The target is an ArsR family transcriptional regulator from Haloferax sulfurifontis: MAMDLEYDGGGSSENALEKLLTPVSKVSILRALLDARVPMNPTDICETAGLSKNAWYDNAEDLIDLGAVKKVGDAGNSPIYMANRENELVRALERVYDIAAARDRDDPADKAMLDVPDELLSDDG

The starting antibody Fv, numbered sequentially along each chain, is: VH: QVQLQESGPGLVKPSETLSLTCTVSGYSISSGSAWGWIRQPPGKGLEWIGSIYSFGYAEYNPSLKTRVTISVDTSKNQFSLKLSSVTAADTAVYYCARDDYRRIKGSGRTYLKLDIWGQGTMVTVSS VL: QSALTQPPSASGSPGQSVTISCTGTSSEFGRYNDVSWYQQHPGKAPKLMIYEVSKRPSGVPDRFSGSKSGNTASLTVSGLQAEDEADYYCSSHPRGPAIVFGGGTKLTVL

Backbone model:
Amino acid sequence: MAMDLEYDGGGSSENALEKLLTPVSKVSILRALLDARVPMNPTDICETAGLSKNAWYDNAEDLIDLGAVKKVGDAGNSPIYMANRENELVRALERVYDIAAARDRDDPADKAMLDVPDELLSDDG
Amino acid sequence: QVQLQESGPGLVKPSETLSLTCTVSGYSISSGSAWGWIRQPPGKGLEWIGSIYSFGYAEYNPSLKTRVTISVDTSKNQFSLKLSSVTAADTAVYYCARDDYRRIKGSGRTYLKLDIWGQGTMVTVSS
Amino acid sequence: QSALTQPPSASGSPGQSVTISCTGTSSEFGRYNDVSWYQQHPGKAPKLMIYEVSKRPSGVPDRFSGSKSGNTASLTVSGLQAEDEADYYCSSHPRGPAIVFGGGTKLTVL
């Protein structure tokens, strides 16, 4: 397991944001589904997210229950999933992910030219 | 050679339902990709209506979502458009198209492109 | 659904280069920054000329090239030929299979 942060004592009192983002495997699953833009089975999700099958199964029900991930069909015996972009939390997290990814680029000139939302730029006037 | 062909009535009365079918040959709809409907009013630009995957999941243009249904019949290698409650504003050439996608292994990046189009069919909404 | 902004027309003489711009908001392009360009002759279906900003499908001549800087994508047609006279549309996939098109540019070869 990449992190022991998956332990939360089974608490159900977490707010929706905390439940969506802990453990970090949930963030990796959501990133993989948002980057893919197309439906994926659990094998593809795990390969893209760099996770074990156990990490998917440990976290998938919470993501589905929160409405962040949705099952959209079956390909043979494999269930197929997508990020649920009708969910406002998912749309907000996608913007957070896009900003973070833009800041991780290697070329400072390219970072200055990226579509960083105006809300994150200094407003001099 | 992959080909897409639109079919359906060219004339629809106001308030009725526009119904079109796209027949795909040379490629199985079950093999992948997304399958899209795009329209173009005379002298105007292109508008995406919606797309469907072979397993039945569809996404729609929000401006049309309440009136549009796209369906797929993999046994006939076809996908279809229904647009309800039409008005003169729905007069357009209707295209079906393949929206080809591939996931790049290990990156999560997906390529999407409308690489194959039908020839288009004109639908006129008129009394 | 919003539209990407293109100039309504562009022109050039045979052998010259013309650049057609495609401008949108961050939400209209989405986070993937993928842009496609389509050529449409009168009465015909659109034909894919460029995808992923700058890639050409097989059979598209290398005198068609694409680029993007910030919120502006560009299609450049070099070595203009009479057959290049057509309408040109840009598009993006800002979310999943959703597609946003530009308003179109009529290219005239003088």
């Amino acid at each position: 397991m990449a992190m022991d942060l998956e332990y939360d004592g089974g608490g159900s009192s977490e707010n929706a944001l905390e439940k969506l983002l802990t453990p970090v495997s949930k963030v990796s699953i959501l990133r993989a589904l948002l980057d893919a833009r197309v439906p994926m089975n659990p094998t593809d999700i795990c390969e893209t997210a760099g996770l074990s099958k156990n990490a998917w199964y440990d976290n998938a029900e919470d993501l589905i229950d929160l409405g962040a991930v949705k099952k959209v069909g079956d390909a043979g015996n494999s269930p197929i999933y997508m990020a649920n972009r009708e969910n406002e939390l998912v749309r907000a997290l996608e913007r957070v992910y896009d900003i973070a990814a833009a800041r991780d680029r290697d070329d400072p000139a390219d970072k200055a030219m990226l579509d960083v939302p105006d809300e994150l730029l200094s407003d001099d006037g | 050679q992959v080909q897409l062909q639109e079919s359906g009535p060219g004339l629809v009365k106001p308030s009725e339902t526009l119904s079109l079918t796209c027949t795909v040959s040379g490629y199985s709809i079950s093999s992948g990709s997304a399958w899209g409907w795009i329209r173009q009013p005379p002298g105007k630009g292109l508008e995406w209506i919606g797309s469907i995957y072979s397993f039945g999941y569809a996404e729609y243009n929000p401006s049309l979502k309440t009136r549009v249904t796209i369906s797929v019949d993999t046994s006939k290698n076809q996908f279809s458009l229904k647009l309800s409650s039409v008005t003169a504003a729905d007069t357009a050439v209707y295209y079906c198209a393949r929206d080809d996608y591939r996931r790049i292994k290990g990156s999560g990046r997906t390529y999407l492109k409308l690489d194959i189009w039908g020839q288009g069919t004109m639908v006129t909404v008129s009394s | 659904q919003s539209a990407l902004t293109q100039p309504p027309s562009a022109s050039g003489s045979p052998g010259q280069s013309v650049t057609i711009s495609c401008t949108g908001t961050s939400s209209e392009f989405g986070r993937y920054n993928d842009v496609s360009w389509y050529q449409q002759h009168p009465g015909k279906a659109p034909k894919l000329m460029i995808y992923e900003v700058s890639k050409r499908p097989s059979g598209v001549p290398d005198r068609f090239s694409g680029s993007k800087s910030g919120n502006t994508a560009s299609l450049t047609v070099s070595g203009l030929q009479a057959e290049d006279e057509a309408d040109y549309y840009c598009s993006s996939h800002p979310r999943g299979p959703a597609i946003v098109f530009g308003g179109g540019t009529k290219l005239t070869v003088l």

All structures and effects on binding are computed rather than measured.

Should heavy-chain Y53G/E59Q/R103Y be made, recognition of the target is predicted to deteriorate. In CDR-H3, Arg103 forms salt bridges with target Asp44 and Glu47 and a hydrogen bond to Thr48. Neutral tyrosine cannot pair with these acids and meets target Ser122 instead. In CDR-H2, Gly53 loses the packing against target Pro39, while position 59 stays peripheral. Either loss could contribute, and the starting sequence remains the working design.

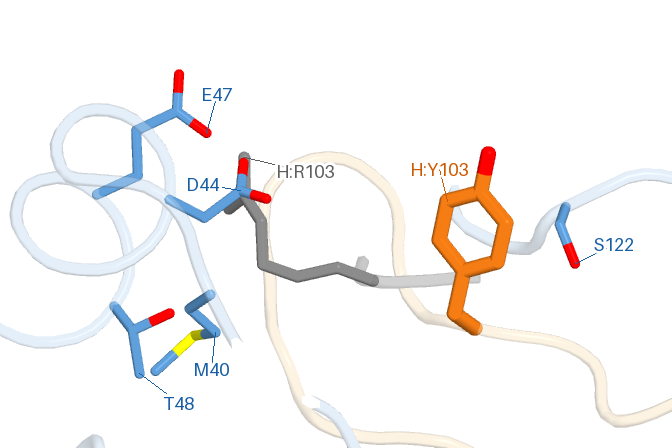
Heavy-chain R103Y is shown with the old side chain gray, the new one orange, and target Met40, Asp44, Glu47, Thr48 and Ser122 blue. These views use one predicted model apiece and draw its polar contacts as dashes; the text counts only contacts that most of the models share.

The affinity prediction for heavy-chain Y57Q/T110V with light-chain S26G is a decline from the working design. Heavy-chain Gln57 keeps target Val72 but loses Met82. Heavy-chain Val110 still rests against target Val38 but lacks the hydroxyl that bonded to the Ala36 backbone, and its backbone bond to Arg37 also disappears. Light-chain Ser26 had little contact to lose.

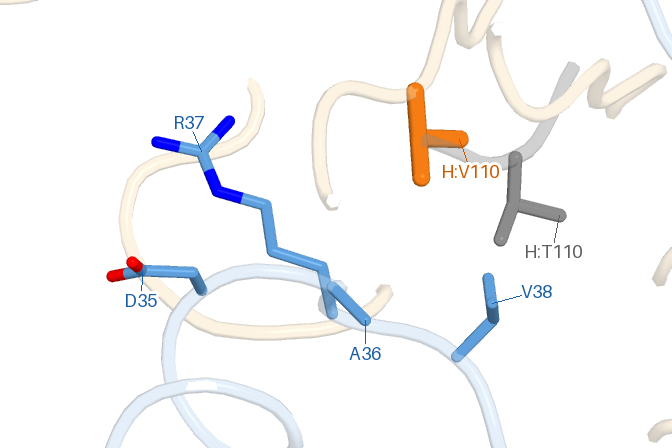
Heavy-chain T110V is shown with target Asp35, Ala36, Arg37 and Val38.

For the variant combining heavy-chain Y57R/Y111F and light-chain G96S, predicted affinity declines sharply. Arginine puts a charge where heavy-chain Tyr57 lay against hydrophobic target Val72 and Met82, a plausible mismatch. The complex cannot be modelled reliably, however, so no new contacts are available to test that explanation.

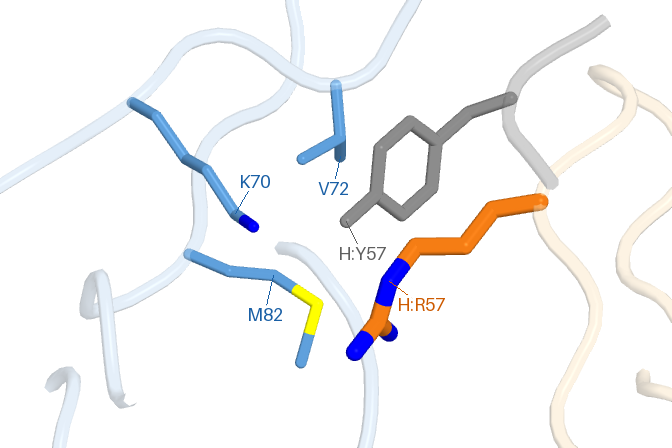
Heavy-chain Y57R is shown with target Lys70, Val72 and Met82.

Under heavy-chain S107T with light-chain G96K, interaction with the target is expected to be disfavoured. The backbone of heavy-chain Thr107 bonds to target Thr48, and light-chain Lys96 pairs with target Glu94. The binder also moves, and heavy-chain Thr110 loses its bonds to target Ala36 and Arg37. The added polar contacts apparently do not offset the rearrangement.

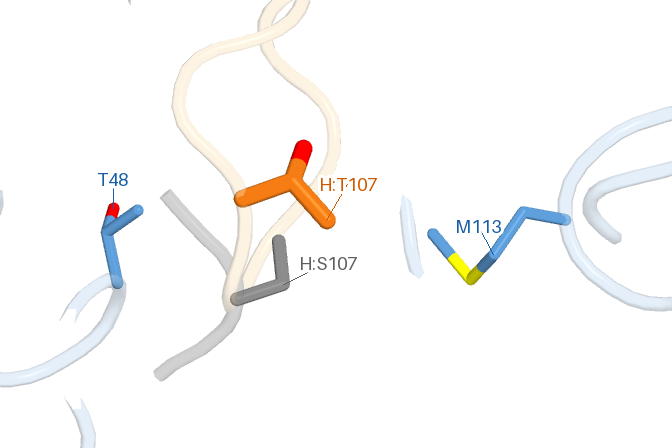
Heavy-chain S107T is shown with target Thr48 and Met113.

After heavy-chain Y53Q/G108L/Y111H, the binder shows a computed loss in affinity. Gln53 only grazes target Pro39, and His111 has no stable partner. Leu108 lies against target Thr48 but gives up the bond between glycine's backbone and that of target Ala36, suggesting that a bulky residue changes how the loop sits.

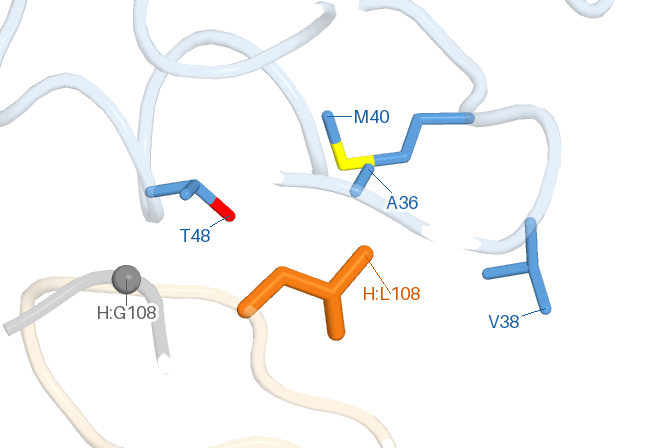
Heavy-chain G108L is shown with target Ala36, Val38, Met40 and Thr48, with the old binder overlaid on the new pose.

Should heavy-chain Y57T/R103E and light-chain Y32H be introduced, recognition is predicted to weaken. Heavy-chain Glu103 loses all of arginine's contacts, as might be expected of an acid near target Asp44 and Glu47. The short heavy-chain Thr57 scarcely reaches target Val72 and Met82. Light-chain His32 retains packing against target Asp35 and Arg37 but drops the bond to the Leu34 backbone.

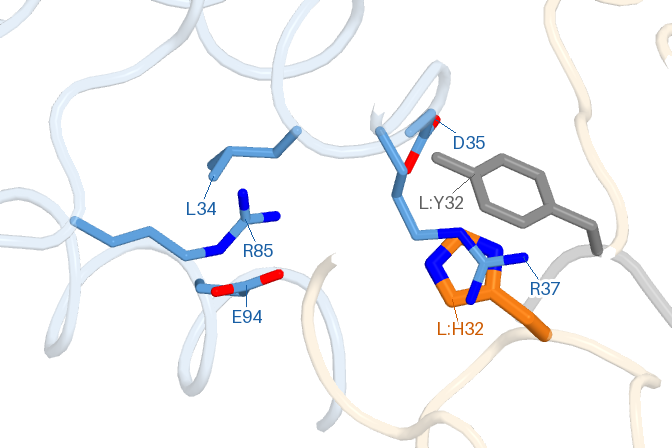
Light-chain Y32H is shown with target Leu34, Asp35, Arg37, Arg85 and Glu94.

The affinity prediction for heavy-chain R109M with light-chain Y32S/G96I is no clear departure from the working design. Light-chain Ser32 gives up most of tyrosine's contacts, while Ile96 gains packing against target Arg37 and Met82, possibly in compensation. Heavy-chain position 109 remains marginal, beside target Asp35. These replacements are not kept.

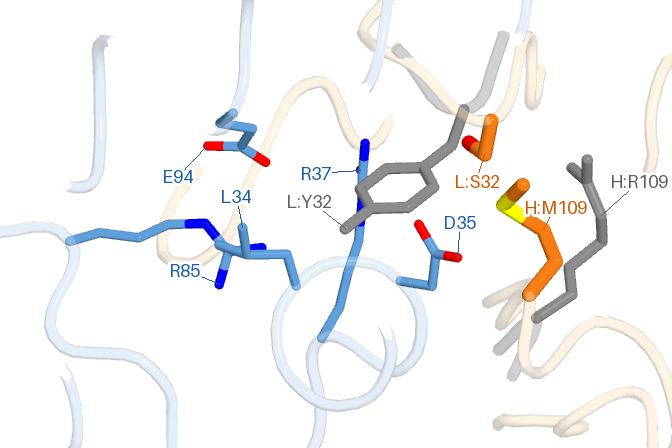
Light-chain Y32S and heavy-chain R109M are shown with target Leu34, Asp35, Arg37, Arg85 and Glu94.

For the variant with heavy-chain I104L/Y111P and light-chain Y32F, modelled affinity improves. Contacts gather around target Arg37, which gains a backbone hydrogen bond from heavy-chain Pro111, a salt bridge with heavy-chain Asp99 and packing from light-chain His93. Heavy-chain Leu104 and light-chain Phe32 make no lasting contact. Proline may restrain the loop favourably, although its effect is not isolated. All three replacements enter the working design.

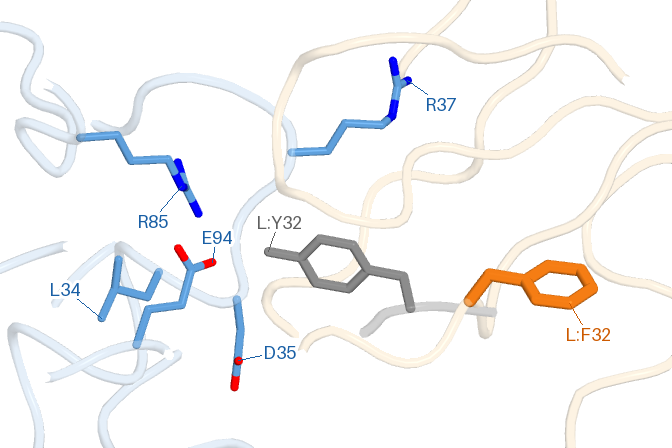
Light-chain Y32F is shown with target Leu34, Asp35, Arg37, Arg85 and Glu94.

Under heavy-chain G106I/P111T, the interaction is predicted to be disfavoured. Ile106 finds hydrophobic partners in target Val116 and Leu120, but target Arg37 loses its backbone bonds from heavy-chain positions 110 and 111 and its salt bridge with heavy-chain Asp99. This is consistent with the glycine, the proline or both supporting a useful loop shape.

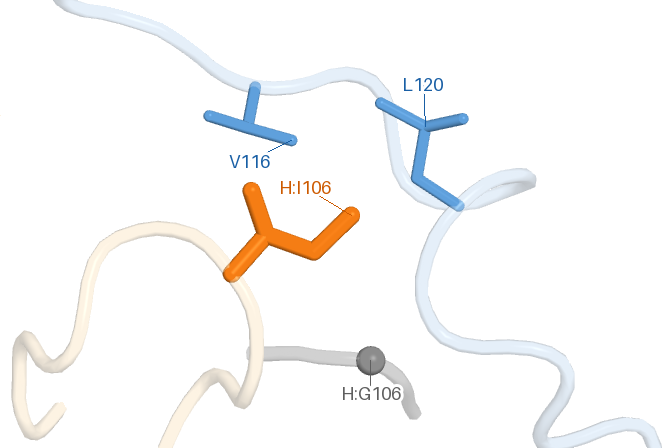
Heavy-chain G106I is shown with target Val116 and Leu120, with the old binder overlaid on the new pose.

After heavy-chain F55E with light-chain G96S, the binder is expected to lose affinity relative to the working design. Heavy-chain Phe55 covers target Pro39, Val72, Gly73 and Ile80, whereas glutamate holds none of them, probably because its charge suits this nonpolar patch poorly. Light-chain position 96 loses only glancing contacts.

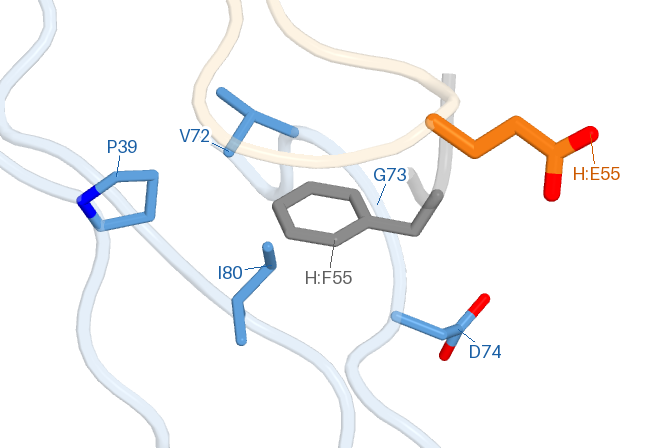
Heavy-chain F55E is shown with target Pro39, Val72, Gly73, Asp74 and Ile80.

Should heavy-chain Y53E/L112I be made, modelled recognition deteriorates markedly. Glu53 keeps target Val38 but loses Pro39, and Ile112 largely withdraws from target Arg37. As the binder shifts, heavy-chain Phe55 also separates from target Pro39 and Val72, so the large decline may reflect disruption of both heavy-chain loops.

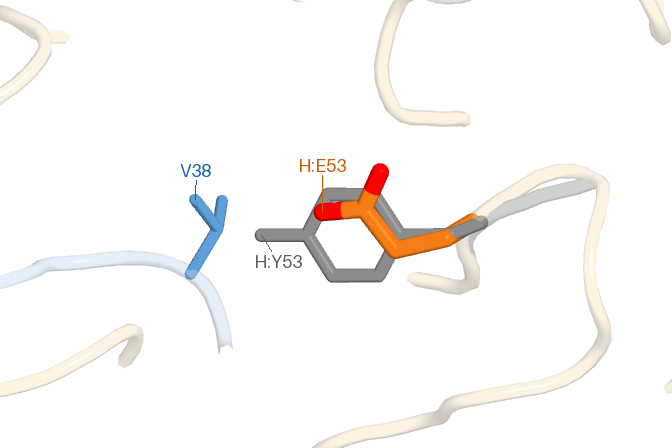
Heavy-chain Y53E is shown with target Val38, with the old binder overlaid on the new pose.

The affinity prediction for heavy-chain D99L with light-chain A98L is an improvement over the working design. Neither leucine engages the target consistently, and the salt bridge from heavy-chain Asp99 and the backbone bond from Pro111, both to target Arg37, disappear. The benefit may be indirect: light-chain Arg31 now lies against target Tyr97 and Asp98, and light-chain Phe32 against target Asp35. Both replacements are carried forward.

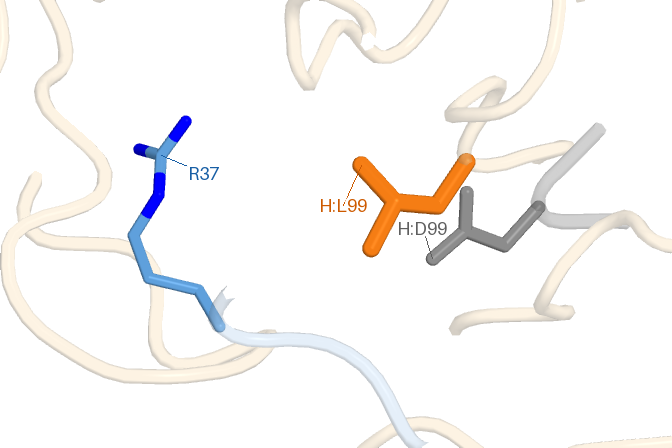
Heavy-chain D99L is shown with target Arg37.

For the variant with heavy-chain F55Y/L112G and light-chain P94Y, computed affinity falls steeply. Heavy-chain Tyr55 retains only target Ile80 from the nonpolar patch, perhaps because its hydroxyl is hard to accommodate. Heavy-chain Gly112 has no side chain to set against target Arg37, and light-chain Tyr94 finds no stable partner.

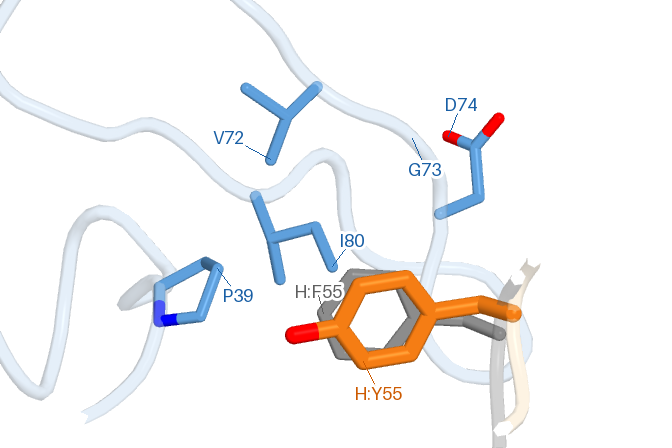
Heavy-chain F55Y is shown with target Pro39, Val72, Gly73, Asp74 and Ile80.

Under heavy-chain A34I/K113R, the interaction is predicted to be favoured. Neither position holds a target contact before or after, so direct contacts do not explain the gain. The binder settles differently: heavy-chain Tyr53 leaves target Pro39 and bonds to the Arg37 backbone, heavy-chain Phe55 leaves target Gly73 and Ile80, and both rings meet target Met82. The pair is retained.

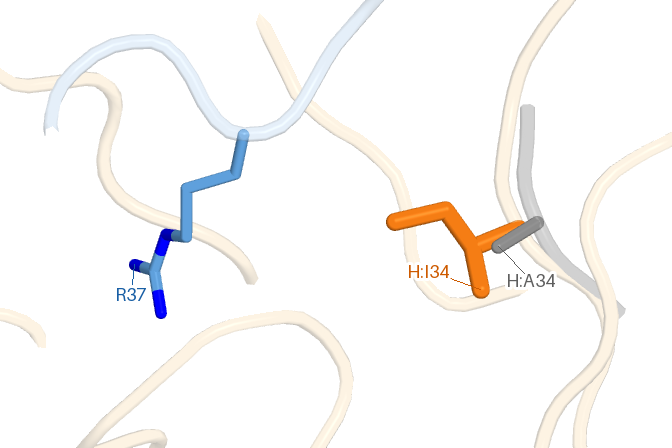
Heavy-chain A34I is shown with target Arg37, with the old binder overlaid on the new pose.

The best design overall carries heavy-chain A34I/D99L/I104L/Y111P/K113R and light-chain Y32F/A98L. It is predicted to bind far better than the starting design, with a confidently modelled interface. Its sequence is: VH: QVQLQESGPGLVKPSETLSLTCTVSGYSISSGSIWGWIRQPPGKGLEWIGSIYSFGYAEYNPSLKTRVTISVDTSKNQFSLKLSSVTAADTAVYYCARLDYRRLKGSGRTPLRLDIWGQGTMVTVSS VL: QSALTQPPSASGSPGQSVTISCTGTSSEFGRFNDVSWYQQHPGKAPKLMIYEVSKRPSGVPDRFSGSKSGNTASLTVSGLQAEDEADYYCSSHPRGPLIVFGGGTKLTVL

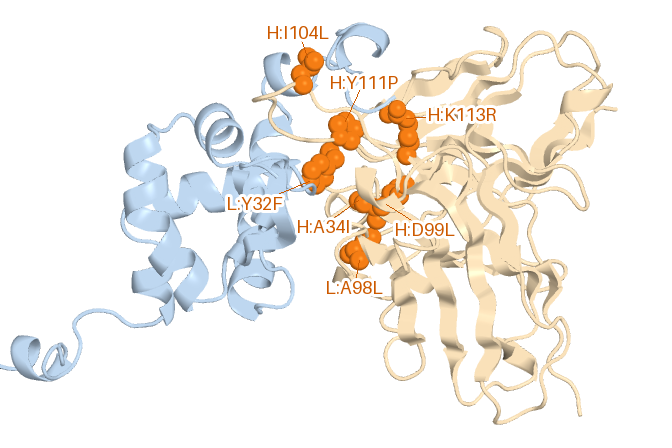
The final complex is shown with the target pale blue, the binder pale orange and the side chains that differ from the start as orange spheres.

The predictions favour a binder that encloses target Arg37, with packing from heavy-chain Leu112 and light-chain Phe32, a salt bridge from light-chain Asp34, and backbone bonds from heavy-chain Thr110 and light-chain His93 and Gly96. They also favour arginines facing the target's acids: heavy-chain Arg103 at Asp44, heavy-chain Arg109 at Asp35, light-chain Arg31 at Asp35, Glu94 and Asp98, and light-chain Arg95 at Asp98. Heavy-chain Tyr53, Phe55 and Tyr57 supply aromatic rings on and around the nonpolar surface of target Pro39, Val72 and Met82.

Although replacements were only tried in combination, the predictions argue against small, polar or charged substitutes for these rings, tyrosine at heavy-chain position 55, loss of the positive charge at heavy-chain Arg103, and replacement of heavy-chain Leu112. New contacts alone do not ensure a predicted gain. The favoured variants preserve these heavy-chain side chains and mostly alter positions with little direct contact, presumably adjusting how the loops meet the target.